Substitutions in a minibinder against a Ycf48/Hcf136-like protein

The starting design is a 69-residue minibinder that lays its first strand alongside a strand of its target, a photosynthesis system II assembly factor Ycf48/Hcf136-like domain-containing protein from the Chryseobacterium group. Every structure and binding outcome here is computed, not measured.

Target sequence: MSQIIKFKENYIRICSTNSSHLLQSTDRGKSWELLFDGTFMMNSIMKIACDDKIILLDSNKGYFISKSGMFWIKYVDLEQIEDLADEN

Starting binder: QNRSILAAVLFKENGRVYLHILLTDGEPLPFSLKESQVNEIIEAFDKYDLPDPEKFEKLLDKIDEIVKQ

Backbone model:
């Protein structure tokens, strides 16, 4: 059973037939469409979580974060990423 | 036949920063970045509402501009 999270009124889950994919639903789970194809970066997405601003993706290649579900930053070092990103 | 950004990943490998963009036709566009360029790239993606095809060329133009600095 794949985990479903809610992010900015949309549902997001790991695709049950391809663990490198995230799916999104904009109709409360009635239909699902591809949100993110991670195949070029990872073999498997293992876990997802979010708050009201970011999505966290735990994969076999490490952690990735996104504010949208489509642009991702590989989370190698919290201090380095925060120093490069403008949080103001 | 409109092409748009399906996904993008910013990552560091071997001391260099890369941006890989996956387009709807499945062809990846790789970019190599300096660490000083990362904030501008992040800001560009925040500004353009993906996957809006009308903003696609503007985002790519902005990325090219940043990379050439």
């Amino acid at each position: 059973m794949s985990q479903i999270i809610k992010f900015k009124e949309n549902y997001i889950r790991i695709c049950s037939t391809n663990s490198s994919h995230l799916l999104q639903s904009t109709d409360r789970g009635k239909s699902w469409e591809l949100l993110f194809d991670g195949t070029f970066m990872m073999n498997s997405i293992m876990k997802i979580a979010c708050d009201d601003k970011i999505i966290l993706l735990d994969s076999n290649k490490g952690y990735f974060i996104s504010k949208s579900g489509m642009f991702w930053i590989k989370y190698v070092d919290l201090e380095q990423i925060e120093d490069l990103a403008d949080e103001n | 036949q409109n092409r748009s950004i399906l996904a993008a990943v910013l990552f560091k490998e071997n001391g260099r920063v890369y941006l890989h963009i996956l387009l709807t036709d499945g062809e990846p566009l790789p970019f190599s970045l300096k660490e000083s360029q990362v904030n501008e790239i992040i800001e560009a993606f925040d500004k353009y509402d993906l996957p809006d095809p009308e903003k696609f060329e503007k985002l790519l133009d902005k990325i090219d501009e940043i990379v050439k600095q």

Residues belong to the binder unless marked as the target's. In strand 1, A8 and L10 form backbone hydrogen bonds with target M70, W72 and K74, while V9 nestles among target F36, F40, M41 and F64. H20 and L22 in strand 2 cover target F40, and I42 and F45 in helix 1 meet target F71. Each mutant is compared with the reference, the best design so far.

1. What does A8L do in strand 1? Prediction: Computed affinity falls sharply. A8 pairs its backbone with target M70 and W72 and rests against target F71, whereas the mutant cannot be placed reliably. Leucine probably needs more room than the paired strands allow.

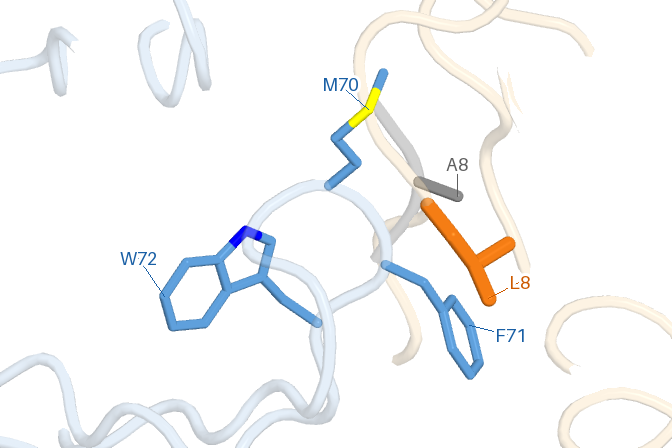
A8L laid onto the earlier pose, with the old side chain gray, the new one orange, and target M70, F71 and W72 blue. In every panel, a dashed line is a polar contact in that particular model; the discussion ignores those that don't recur across predictions.

2. How does F45R, in helix 1, fare? Prediction: It is expected to destabilize the complex greatly. F45 lies against target F71, and with arginine no dependable pose emerges. A charged group is likely a poor replacement in this contact between aromatic rings.

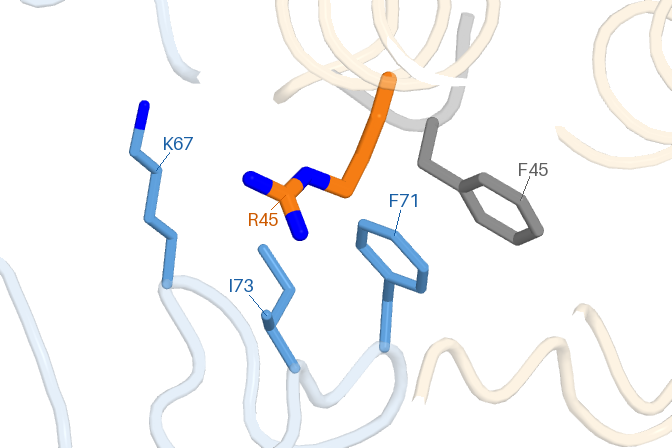
F45R laid onto the earlier pose, near target K67, F71 and I73.

3. What follows from combining L10A, L22R and E43D? Prediction: Modelled affinity decreases steeply, and the binder's placement becomes uncertain. In the reference, L10 touches target F71 and I73, L22 touches target D37 and F40, and E43 has no lasting partner. Losing the leucines' nonpolar surface is a plausible cause, but the effects cannot be separated.

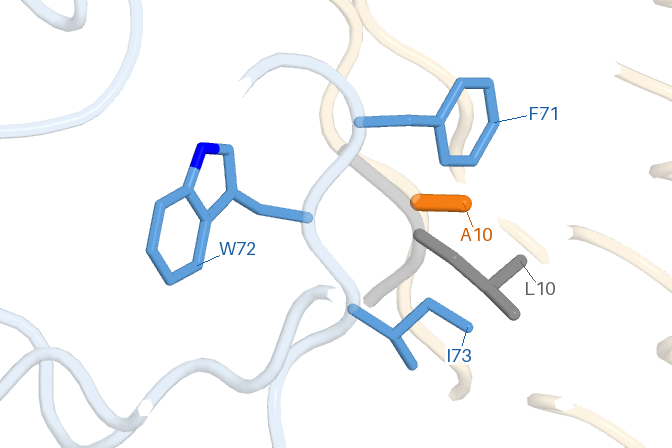
L10A beside target F71, W72 and I73.

4. What is the effect of A7D in strand 1? Prediction: The mutant is expected to bind far more weakly. The methyl of A7 sits against target F36, while aspartate leaves the pose unresolved. Burying a negative charge beside that ring would presumably cost too much hydration.

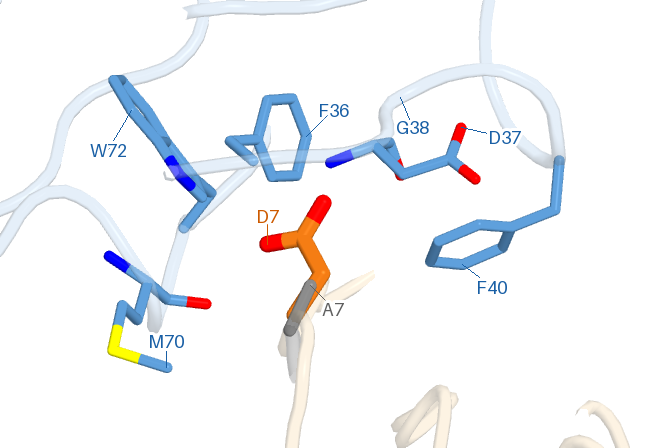
A7D laid onto the earlier pose, near target F36, D37 and F40.

5. What happens with V9L, also in strand 1? Prediction: Computed affinity falls. V9 fits among target F36, F40, M41 and F64, but the mutant has no trustworthy placement. Both side chains are hydrophobic, so this pocket seems to prefer valine's shorter, beta-branched shape, which also suits a strand.

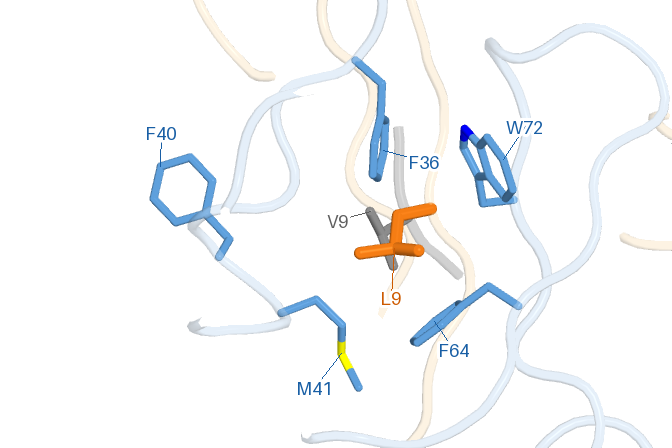
V9L among target F36, F40, M41 and F64.

6. How does A8M compare with the reference? Prediction: It is expected to diminish binding severely. The pairing of A8 with target M70 and W72 gives way to an uncertain pose. Methionine is more flexible than leucine yet fares similarly, which suggests that size is the obstacle.

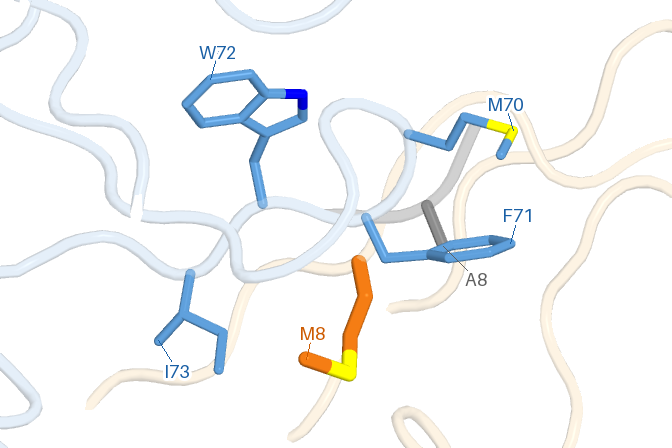
A8M beside target M70, F71, W72 and I73.

7. What does L6W do, early in strand 1? Prediction: Modelled affinity is about unchanged. Tryptophan leans on target L34 just as leucine does. There appears to be room for a large ring but no reward for it, and L6 stays.

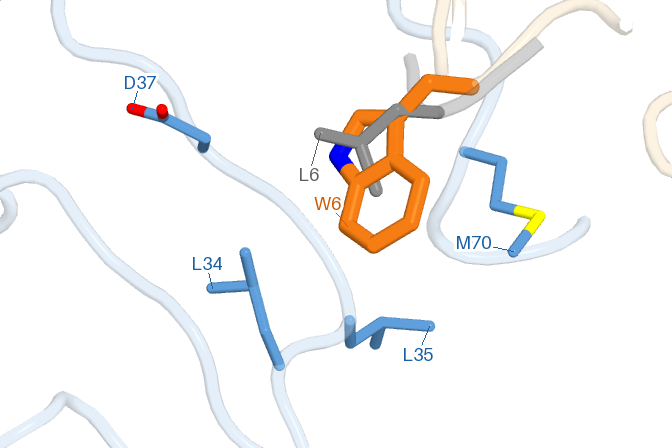
L6W near target L34, L35 and D37.

8. How does H20K, in strand 2, fare? Prediction: Computed affinity rises, and this mutant becomes the reference. Lysine keeps histidine's contact with target F40, and P28 in strand 3 now reaches that ring too. Lysine's flexible hydrocarbon stem may settle better against the ring while its charge stays in water.

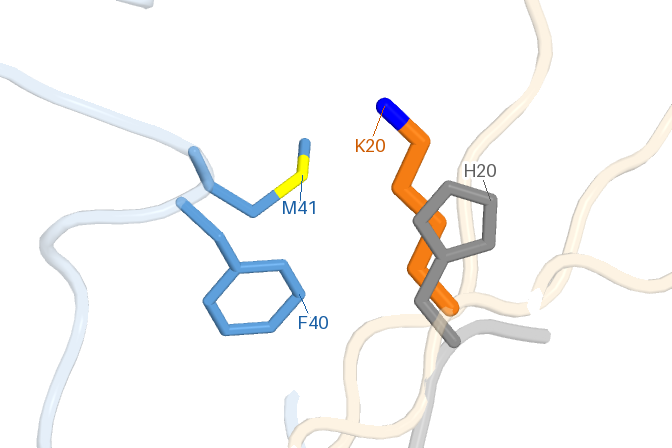
H20K beside target F40 and M41.

9. What is the effect of L6S on this reference? Prediction: It is expected to destabilize the complex markedly. Here L6 only grazes target L35, F36 and D37, yet with serine the pose becomes unreliable. Such light contacts do not explain so large a loss.

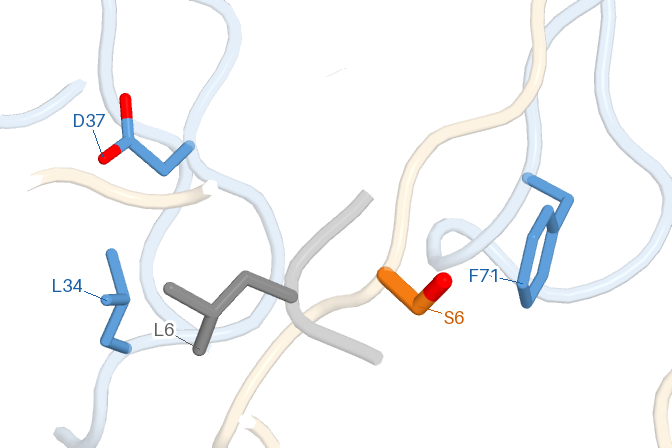
L6S near target L34, D37 and F71.

10. What do A7S and P28E do together? Prediction: The pair is expected to boost binding, and both are carried forward. S7 keeps alanine's contact with target F36, gives up target F40 and adds a hydrogen bond to the backbone of target D37. E28 merely brushes target F40, where proline rested, and L6 regains target L34. The new bond may help, but neither substitution is tested alone.

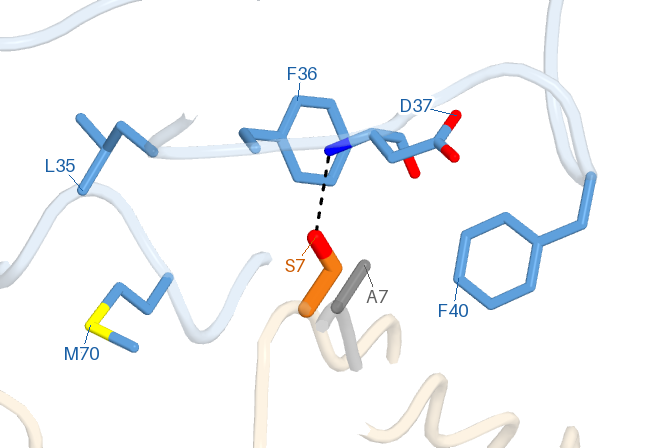
A7S beside target F36, D37 and F40.

11. What comes of L6Y, E28L and L50S? Prediction: Modelled affinity holds level, and the reference stands. Y6 retains the contact with target L34, L28 sits more fully on target F40, and S50 loses leucine's hold on target M70 and F71. A gain and a loss may cancel, or each may matter little.

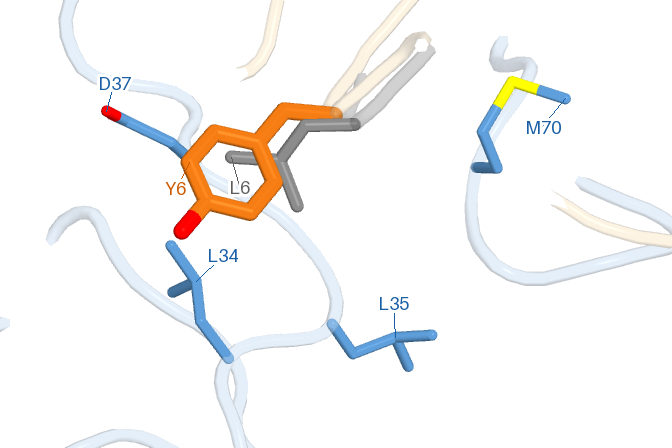
L6Y near target L34, L35 and D37.

12. What does the loop substitution T24K do? Prediction: Computed affinity increases, so K24 joins the reference. Neither threonine nor lysine touches the target consistently, and the contacts leave this gain unexplained.

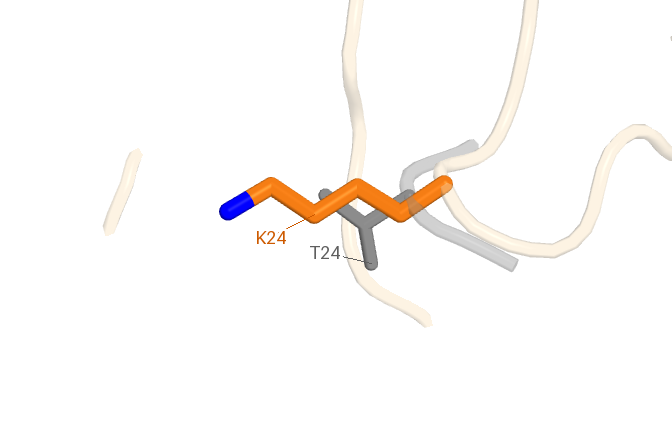
T24K, with no target residue close enough to draw.

13. How do N2H and F11Y fare together? Prediction: Expected binding stays much the same, and neither is kept. Position 2, in a loop, has no regular partner either way. Y11 meets target M41 and K74 as F11 does, so the added hydroxyl seems to offer little.

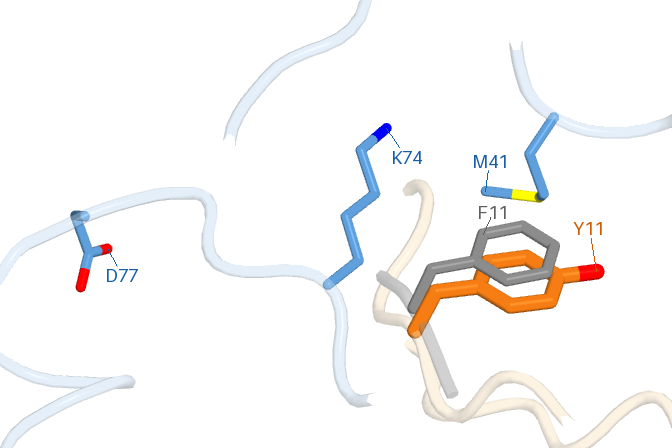
F11Y beside target M41, K74 and D77.

14. What follows from L6S, K12E and P51E? Prediction: Modelled affinity hardly moves, leaving the reference in place. S6 only skims target L34 and D37, where leucine made fuller contact. E51 takes proline's place against target M70, and position 12 remains unengaged. Since L6S alone is so costly in mutant 9, its effect apparently depends on the surrounding sequence.

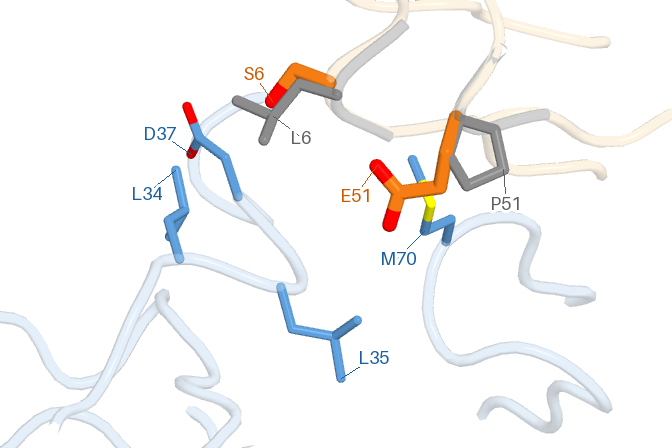
L6S and P51E near target L34, D37 and M70.

15. What is the result of K12T, V17F and F45I? Prediction: The mutant is expected to bind much more weakly. Previously unengaged, position 12 now hydrogen bonds to target D77, and position 17 brushes target Q80 and I81. L10 and V38 also reach target I81, and E35 meets target L84. I45 still touches target F71, but I42 no longer does. Poorer packing around that ring may outweigh the new contacts, though no substitution is isolated.

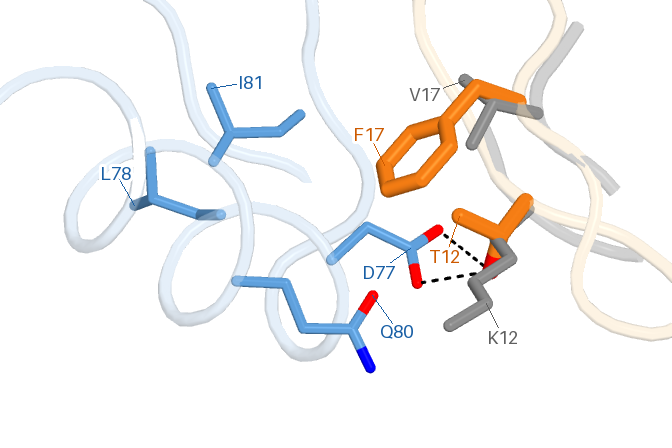
K12T and V17F near target D77, Q80 and I81.

16. What happens with N14K and I42K? Prediction: Computed affinity decreases. Loop position 14 has no steady partner before or after, and K42 meets target F71 and I73 just as isoleucine does. A charge on this hydrophobic patch is the likelier cause, although N14K cannot be excluded.

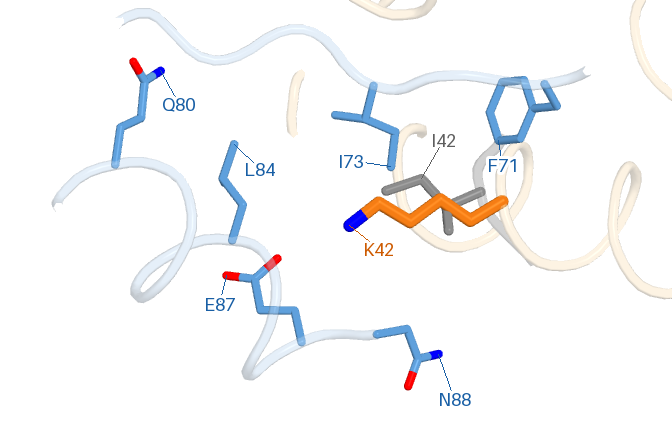
I42K beside target F71 and I73.

17. What does F11Y do alone? Prediction: Modelled affinity is essentially unchanged, and the reference stays. Tyrosine keeps target M41 and K74 and adds target F40, while S7 loses its hydrogen bond to target D37. Either aromatic ring seems to serve.

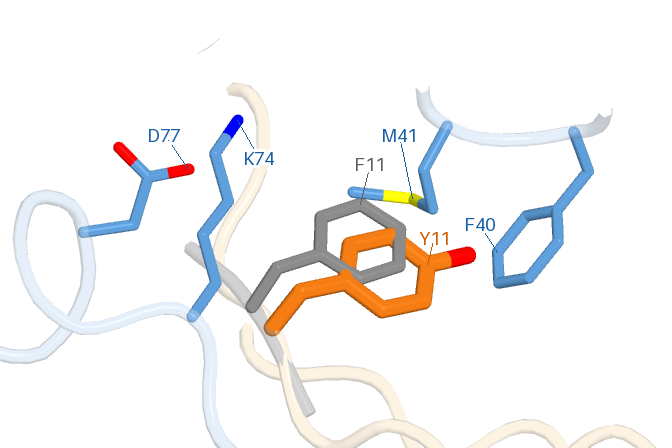
F11Y beside target F40, M41 and K74.

18. How does F11Y fare with K12R and Q37H? Prediction: The mutant is expected to bind more tightly and becomes the reference. Y11 keeps target M41 and K74, while positions 12 and 37 still lack lasting partners. S7 loses its bond to target D37, and A8 its contact with target F71. The contacts do not explain the gain, but as F11Y alone is neutral, K12R or Q37H probably contributes.

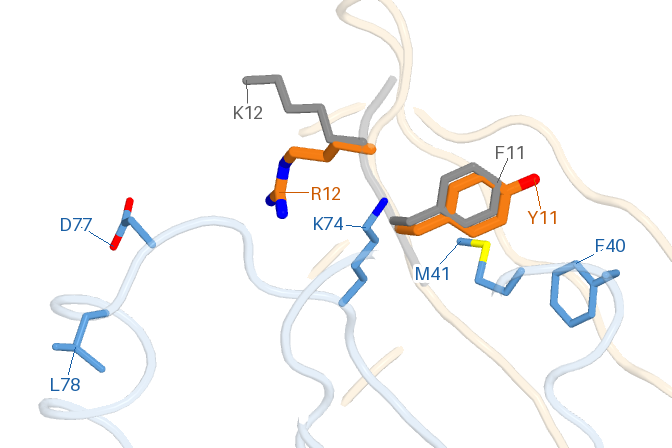
F11Y and K12R near target M41, K74 and D77.

Mutant 18 is the best design overall. It carries A7S, F11Y, K12R, H20K, T24K, P28E and Q37H, has a confidently modelled interface, and is predicted to bind far more tightly than the start.

Final binder: QNRSILSAVLYRENGRVYLKILLKDGEELPFSLKESHVNEIIEAFDKYDLPDPEKFEKLLDKIDEIVKQ

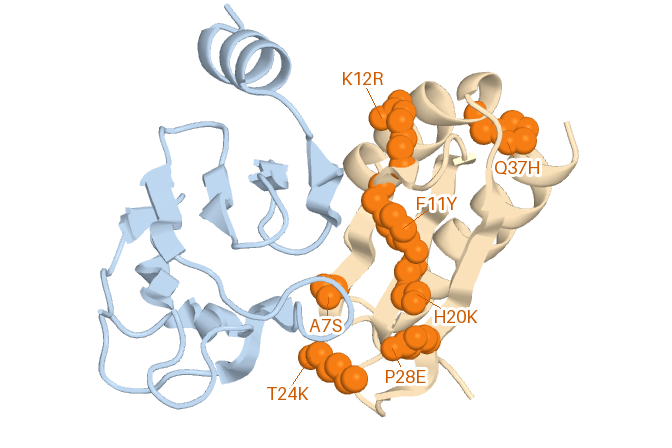
The final complex, with the target pale blue, the binder pale orange, and side chains that differ from the start as orange spheres.

For this target, the predictions favor a binder strand that pairs through positions 8 and 10 with the backbone of target M70, W72 and K74. Its side chains should fit closely: alanine or serine at 7 against target F36, alanine at 8, valine at 9 in the aromatic pocket, and phenylalanine or tyrosine at 11 beside target M41 and K74. Hydrophobic cover for target F71 and I73 is also favored, supplied by L10, I42 and F45, although only F45 is tested alone. Lysine is preferred to histidine at 20, over target F40, and K24 helps without an evident contact.

The predictions disfavor bulk at 8, leucine at 9, aspartate at 7, arginine at 45 and probably lysine at 42. Position 6 accepts large nonpolar or aromatic side chains, while serine there is risky. Extra contacts at the margin do not appear to make up for disturbing the hydrophobic center.